Q: How can an antibody grip a surface where acidic and basic side chains crowd together, on helices and loops, beside exposed backbone? That is the problem posed by this site on the bacterial UPF0235 protein DDG59_06610.

The target is: MTMRTERKFHDSSGGTAFVVRVVPKSARNEVAELMSDGTVRIHLTAPPVEGKANRQLIEFLADLFQVKASRVAILAGEKSKEKIISVEGLSPTAVEKILRDNIRDK

The starting Fv is: VH: QVQLVQSGAEVKKPGASVKVSCKASGYTSRRGIIQWVRQAPGQGLEWMGEIYLRSGLTEYTENFKDRVTMTRDTSTSTVYMELSSLRSEDTAVYYCARRSGYTKEKPLTVVWGQGTLVTVSS VL: DIQMTQSPSSLSASVGDRVTITCGASENILDFLNWYQQKPGKAPKLLIYGADDLADGVPSRFSGSGSGTDFTLTISSLQPEDFATYYCQNSFNGQYTFGQGTKVEIK

This is the structural model for those sequences.
């Protein structure tokens, strides 16, 4: 299997940005898939009420990346299922390794 | 309640290699990161690198990247750190450590192995 | 690479004293700083993560502060069991660099 290893765009402040597609009202919070175009599909338990899902998304990613919630931001797509996420203090390589290590089991 | 148990002390000659094991026991996940840190006698802590348990991906510091290899065996919940071309200055206690959590509901927890003394004598 | 410099290298203090240890980073590491305690013959123990968050089971007399390049660990009232060496650790951008340590001795 060939994973997309193309660099996610990188903030000059030493952070990483990547695209997330959110699936709300799921059975559990999880990284469901790394899609071929570099999009990360994330399942969340929160209902599709935008504020609740966004808060849960930030908290889930902060736990996953082991950073404070203040280091995770939604740069774009706050009202969309597709969002641009930034995380400060992690390189694109570190972000990719963590995501791959945490993809849900089949 | 996770515990990390490391292999016993080793005595090596310069130029040899050493392979230290770190076995997780108790309630554990197949995911996570094991880091390796060493401490020479009377000295501070030195981070060597890490391995991602599910994927097997690794990251090594520049100082060790040409001499260290980290591997894992998911069936036995064991991680290995192999350091080659040993020198006297590699004499140290080698620790494995596992990090998990980081949120209000899951605060950061770091569990350490007991340490493995590796003595390199000429 | 990011260098971490602790001050002082050692100190002596009495039970009940307020003890302050500083850690300077050679570049901005935001709040990606941990503090560890290590007693002789033992593995390190996490005290503080993210510059100011107390780890589970750590007494409230320990606190951390700072961001950017300057960080502080404070023990508000030193206890006999606090005799140890303290290390700061950068965790910014996958560089887990330790400071050289500060040895705290009880007078």
């Amino acid at each position: 299997m060939t994973m997309r290893t193309e660099r996610k765009f990188h903030d000059s402040s030493g952070g990483t940005a990547f695209v997330v597609r959110v699936v709300p009202k799921s059975a559990r919070n999880e990284v469901a898939e790394l899609m071929s175009d570099g999009t990360v599909r994330i399942h969340l338990t929160a209902p599709p009420v935008e504020g609740k899902a966004n808060r849960q998304l930030i908290e889930f990613l902060a736990d996953l990346f082991q950073v404070k919630a203040s280091r995770v931001a939604i740069l774009a797509g706050e009202k969309s299922k597709e969002k641009i996420i930034s995380v400060e203090g992690l390189s694109p390589t570190a972000v990719e390794k963590i995501l791959r290590d945490n993809i849900r089991d089949k | 309640q996770v515990q990390l148990v490391q292999s016993g002390a080793e005595v090596k000659k310069p130029g040899a290699s050493v392979k230290v094991s770190c076995k997780a026991s108790g309630y554990t996940s197949r995911r996570g990161i094991i880091q390796w840190v060493r401490q020479a006698p009377g000295q501070g802590l030195e981070w060597m690198g890490e391995i991602y348990l599910r994927s097997g991906l690794t990251e090594y510091t520049e100082n060790f990247k040409d001499r260290v290899t980290m591997t894992r065996d998911t069936s036995t919940s064991t991680v290995y750190m192999e350091l080659s071309s040993l020198r006297s200055e590699d004499t140290a206690v080698y620790y494995c450590a596992r990090r998990s959590g980081y949120t209000k509901e899951k605060p950061l927890t770091v569990v350490w192995g007991q340490g493995t003394l590796v003595t390199v004598s000429s | 690479d990011i260098q971490m410099t602790q001050s002082p290298s050692s100190l002596s203090a009495s039970v009940g004293d307020r003890v302050t240890i500083t850690c300077g980073a050679s570049e901005n590491i935001l709040d990606f700083l941990n503090w560890y305690q290590q007693k002789p013959g033992k593995a390190p123990k996490l005290l503080i993560y993210g510059a100011d968050d107390l780890a589970d089971g750590v007494p409230s007399r320990f606190s951390g502060s700072g961001s950017g390049t300057d960080f502080t660990l404070t023990i508000s009232s030193l206890q006999p069991e606090d005799f140890a060496t303290y290390y700061c650790q950068n965790s910014f951008n996958g560089q887990y660099t330790f400071g050289q340590g500060t040895k705290v001795e009880i007078k």

A: Every structure and binding effect here is a computational prediction, not a measurement. H: and L: mark the antibody's heavy and light chains, each numbered sequentially, and unprefixed residues are the target's. The heavy chain mainly meets Lys97 through Asp105 and the stretch around Gln66, while the light chain faces Lys68, Arg71 and Gly89. Each mutant is compared with the reference, the best design so far.

Q: Is glutamate in place of H:Tyr102 predicted to weaken binding?

A: Yes, greatly. This CDR-H3 tyrosine rests against Gln66, Val67 and Lys68, and the mutant yields no reliable pose. A small charged group is probably a poor substitute for the ring's broad surface.

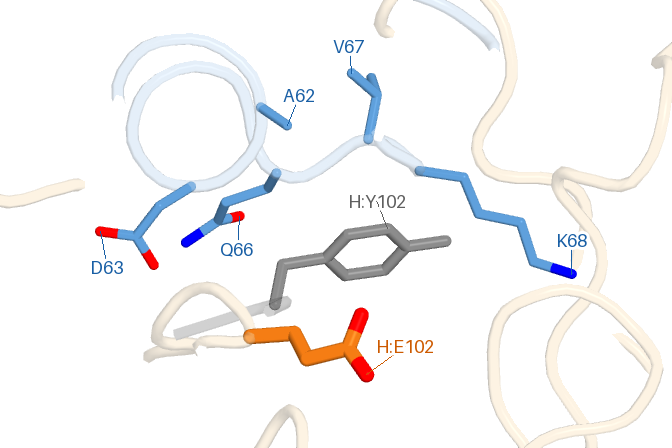
Glutamate (orange) in place of H:Tyr102 (gray), overlaid on the earlier pose, with target residues including Gln66, Val67 and Lys68 in blue. The close-ups each come from a single predicted structure, whose polar contacts are dashed; the description keeps to bonds found in a majority of the models.

Q: Should isoleucine in place of H:Thr58, in CDR-H2, enhance or reduce affinity?

A: It is expected to reduce it. Threonine hydrogen-bonds to Lys97 through its backbone, which isoleucine also has, so the contacts offer no clear cause. The mutant's pose is uncertain.

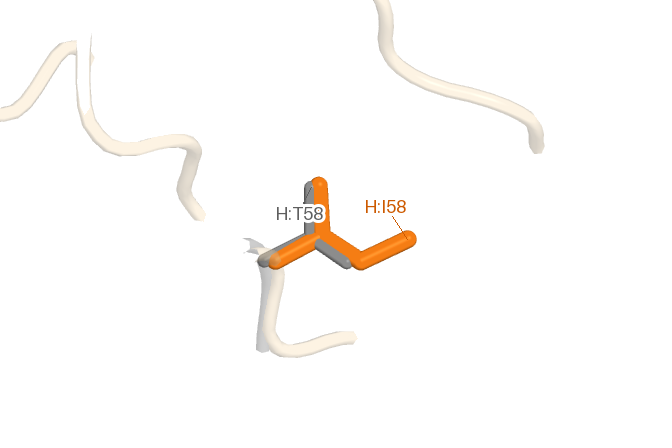
Isoleucine in place of H:Thr58, overlaid on the earlier pose, with no target residue close enough to draw.

Q: Characterise the effect of tryptophan in place of L:Asn93, in CDR-L3.

A: Favourable: predicted binding improves. Asparagine's hydrogen bond to the Ser91 backbone goes, but the backbone bond with Gly89 stays, and the indole spreads over Asp11, Gly14, Gly15, Gly89, Leu90 and Ser91. Glycines leave backbone exposed, which likely suits a flat ring. This becomes the reference.

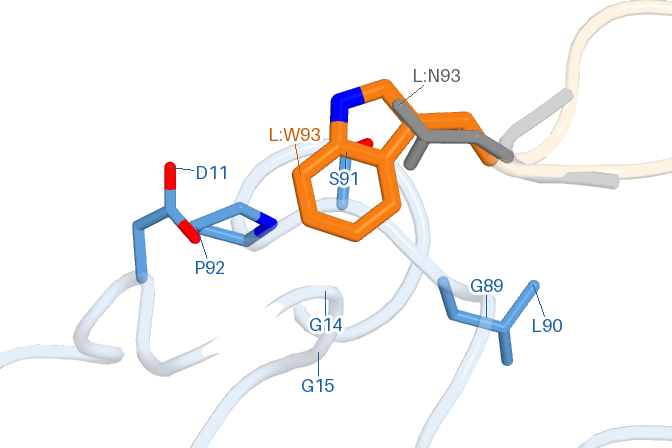
Tryptophan in place of L:Asn93, with Asp11, Gly14, Gly15 and Gly89 through Pro92.

Q: Does tyrosine in place of L:Trp93 weaken modelled binding?

A: Yes, it does. The Gly89 backbone bond survives, but the smaller ring packs only against Gly14. Aromatic character alone seems insufficient to cover this patch, so tryptophan stays.

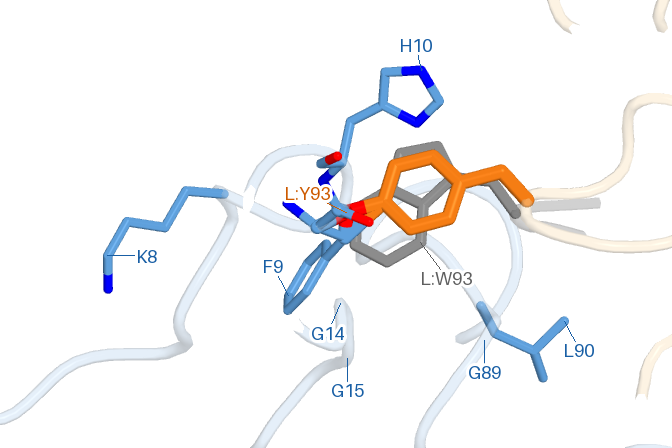
Tyrosine in place of L:Trp93, near Gly14, Gly15, Gly89 and Leu90.

Q: Is isoleucine in place of H:Tyr102 likely to raise or lower affinity?

A: It is expected to lower it. Isoleucine still touches Gln66 and Val67 but misses Lys68, and H:Gly101 loses its backbone bond to Gln66, although L:Trp93 gains contact with Pro92. Together with the glutamate mutant, this suggests that the ring's reach matters.

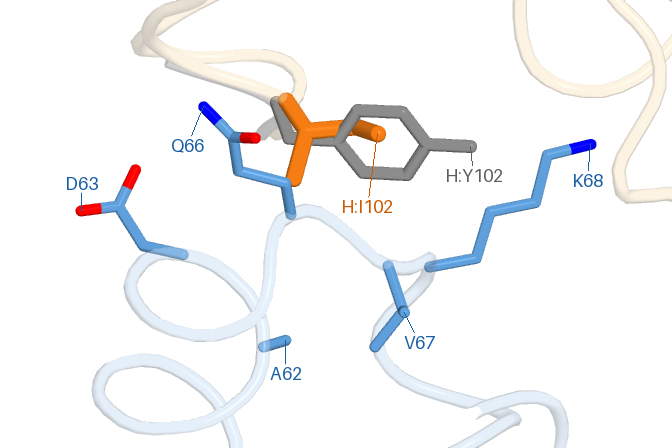
Isoleucine in place of H:Tyr102, beside Gln66, Val67 and Lys68.

Q: What is the effect of arginine in place of H:Gly101, also in CDR-H3?

A: Neutral: predicted binding is about the same. Arginine lies against Asp63 and forms a salt bridge with it, and L:Trp93 reaches Pro92. However, glycine's backbone bond to Gln66 disappears, as do the contacts of H:Arg99 with Gln66, H:Tyr102 with Val67 and H:Thr103 with Asp63. Gains and losses plausibly cancel, and the reference is unchanged.

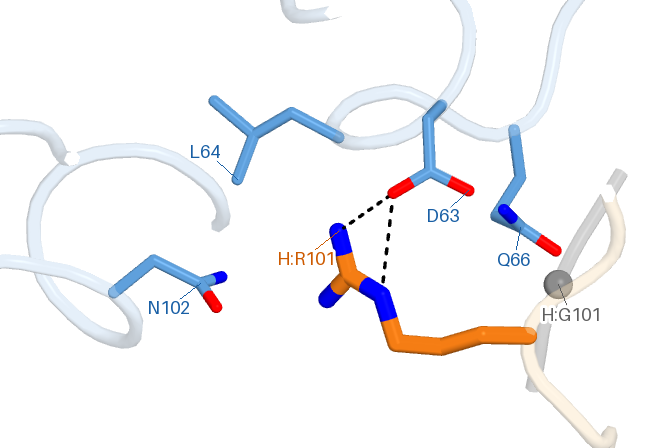
Arginine in place of H:Gly101, with Asp63, Leu64, Gln66 and Asn102.

Q: Is tyrosine in place of L:Phe92, in CDR-L3, predicted to weaken binding?

A: No, it is predicted to strengthen it, and the mutation is kept. Both rings sit against Gly89. The added hydroxyl may suit a partly exposed position, but no new contact accounts for the gain.

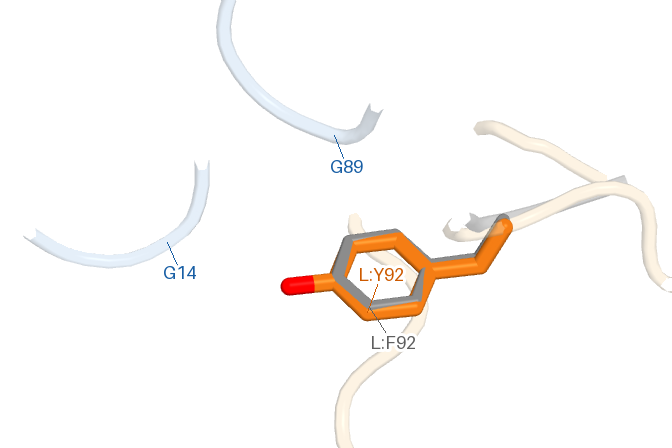
Tyrosine in place of L:Phe92, near Gly14 and Gly89.

Q: Would glycine in place of H:Ser55 be affinity-enhancing or affinity-reducing?

A: It is expected to be strongly reducing. This CDR-H2 serine hydrogen-bonds to Asp101 through both backbone and side chain, and the mutant cannot be placed with confidence. Glycine removes the hydroxyl and may also loosen the loop.

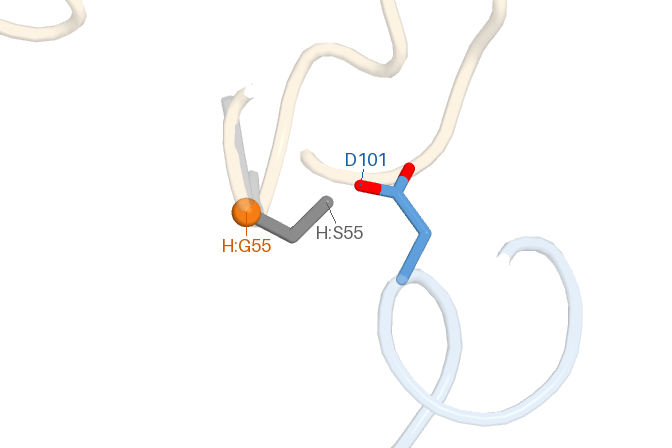
Glycine in place of H:Ser55, overlaid on the earlier pose beside Asp101.

Q: Characterise tyrosine in place of L:Asp31, in CDR-L1.

A: Very unfavourable: predicted binding suffers badly. Aspartate lies against Lys68 and forms a salt bridge with Arg71. Tyrosine touches both but offers Arg71 only a neutral hydrogen bond. L:Leu30 also loses Arg71 and L:Gly50 its bond to Lys68, while L:Trp93 picks up Pro92. This basic patch apparently prefers a compact acid.

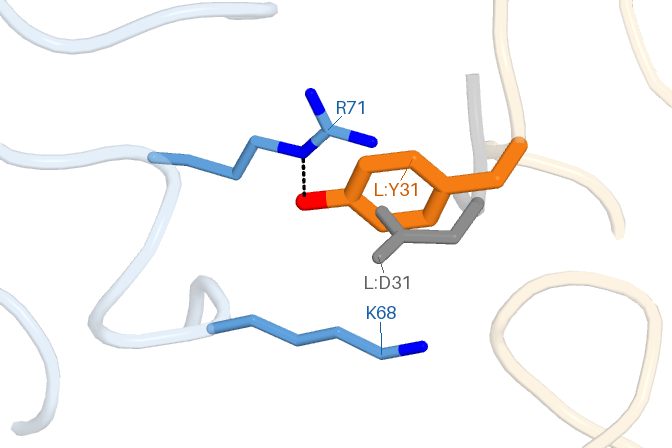
Tyrosine in place of L:Asp31, with Lys68 and Arg71.

Q: Does histidine in place of H:Arg54, in CDR-H2, weaken predicted binding?

A: Yes. Histidine keeps the packing and backbone bond with Asp101. It gives up arginine's packing on Ile103, hydrogen bonds to the Ile103 and Arg104 backbones, and salt bridge with Asp105. A shorter, mostly neutral side chain probably cannot span this stretch.

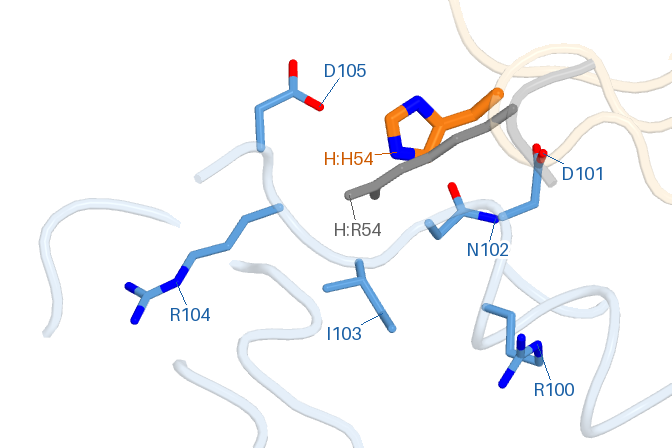
Histidine in place of H:Arg54, alongside Arg100 through Asp105.

Q: Should histidine in place of the neighbouring H:Leu53 enhance or reduce affinity?

A: It is expected to reduce it. Either residue only grazes Asp101, so the contacts leave this unexplained. Leucine might help support the loop.

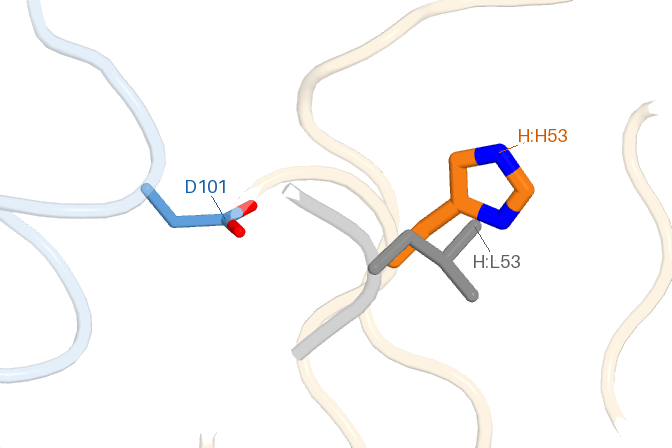
Histidine in place of H:Leu53, near Asp101.

Q: How does asparagine in place of L:Gly50, in CDR-L2, affect binding?

A: Favourably: modelled binding improves, making this the reference. Glycine's backbone bond to Lys68 gives way to packing against that lysine and a hydrogen bond to the Gln66 backbone. The small amide seems to fit well enough to offset H:Ser55 losing its side-chain bond to Asp101, which suggests that bond is not essential.

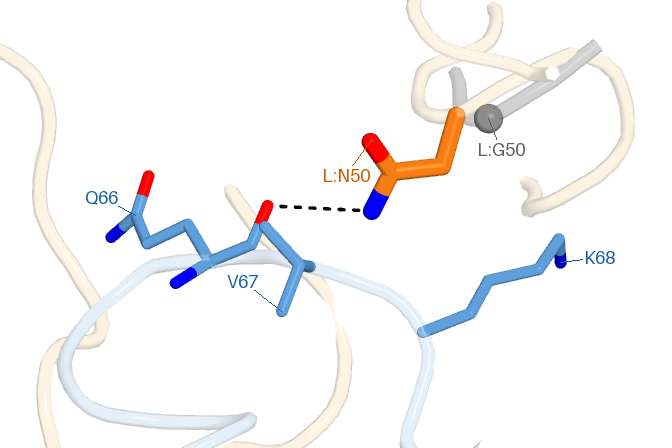
Asparagine in place of L:Gly50, with Gln66, Val67 and Lys68.

Q: Is lysine in place of L:Tyr92 predicted to weaken binding?

A: Yes, severely. Lysine touches Gly89 as tyrosine does, but L:Phe32 loses contact with Leu90. The ring may brace that nearby CDR-L1 residue in a way a flexible, charged chain cannot.

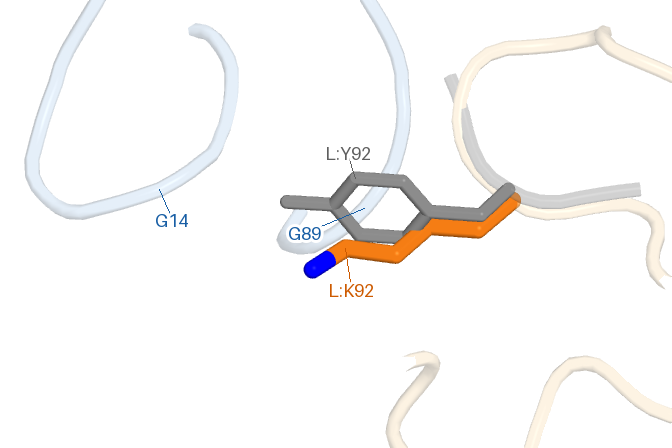
Lysine in place of L:Tyr92, near Gly14 and Gly89.

Q: Would leucine in place of L:Tyr92 raise or lower affinity?

A: It is expected to lower it sharply. The Gly89 contact again persists, but L:Phe32 parts from both Glu88 and Leu90. Since leucine is uncharged, the missing ring is the likelier common cause.

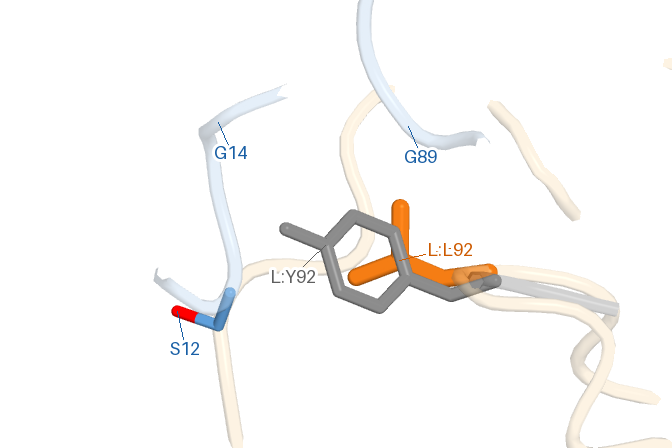
Leucine in place of L:Tyr92, near Ser12, Gly14 and Gly89.

Q: Characterise the effect of glycine in place of L:Trp93.

A: Strongly unfavourable: predicted binding falls steeply. The backbone bond with Gly89 remains, but all the indole's packing vanishes and L:Phe32 loses Leu90. Every residue tried here makes that backbone bond, so tryptophan's advantage probably lies in its coverage.

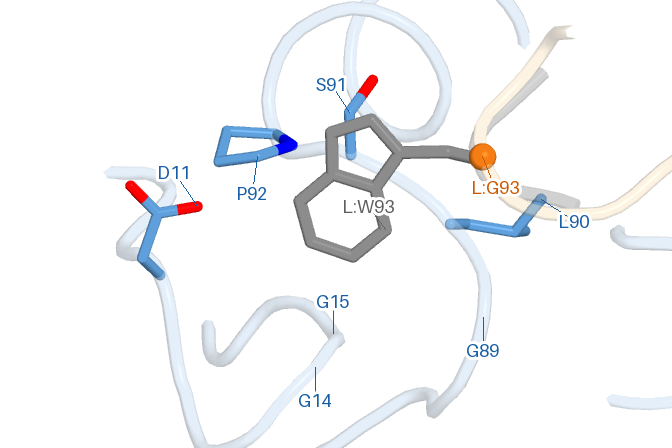
Glycine in place of L:Trp93, with Asp11, Gly14, Gly15 and Gly89 through Pro92.

Q: Which design comes out best overall?

A: The one carrying tryptophan in place of L:Asn93, tyrosine in place of L:Phe92 and asparagine in place of L:Gly50. It is predicted to bind far better than the start, with a confidently modelled interface.

Its sequence is: VH: QVQLVQSGAEVKKPGASVKVSCKASGYTSRRGIIQWVRQAPGQGLEWMGEIYLRSGLTEYTENFKDRVTMTRDTSTSTVYMELSSLRSEDTAVYYCARRSGYTKEKPLTVVWGQGTLVTVSS VL: DIQMTQSPSSLSASVGDRVTITCGASENILDFLNWYQQKPGKAPKLLIYNADDLADGVPSRFSGSGSGTDFTLTISSLQPEDFATYYCQNSYWGQYTFGQGTKVEIK

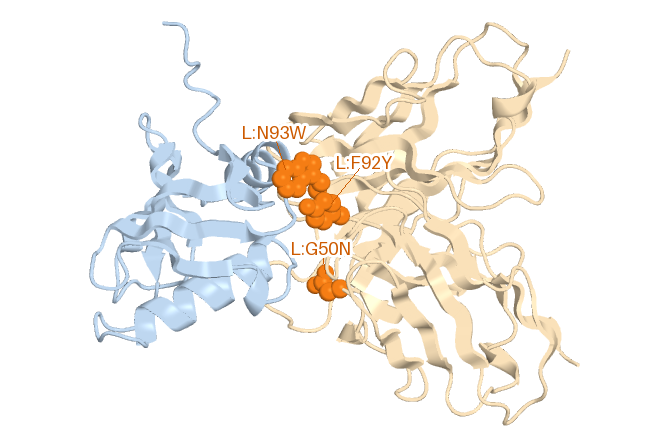
The whole final complex, with the target pale blue, the binder pale orange and the changed side chains as orange spheres.

Q: What does this target want from a binder?

A: The predictions favour aromatic rings around its glycine-rich loops: tryptophan at L:93, and tyrosine at L:92, with L:Phe32 packed close by. They also favour tyrosine at H:102, which ends up against Leu64, and a small amide at L:50 to reach the Gln66 backbone.

Elsewhere they favour complementary charge, with L:Asp31 facing Arg71 and the long H:Arg54 reaching Asp105. L:Asp52 and L:Asp53 pair with Lys68, and H:Glu59 with Lys97, though these positions are untested.

They argue against shrinking the rings, removing the charge at L:31 or H:54, and disturbing CDR-H2, where H:Leu53, H:Ser55 and H:Thr58 each fare better than the alternative tried. An added salt bridge, as at H:101, brings no predicted benefit when neighbouring contacts are lost along the way.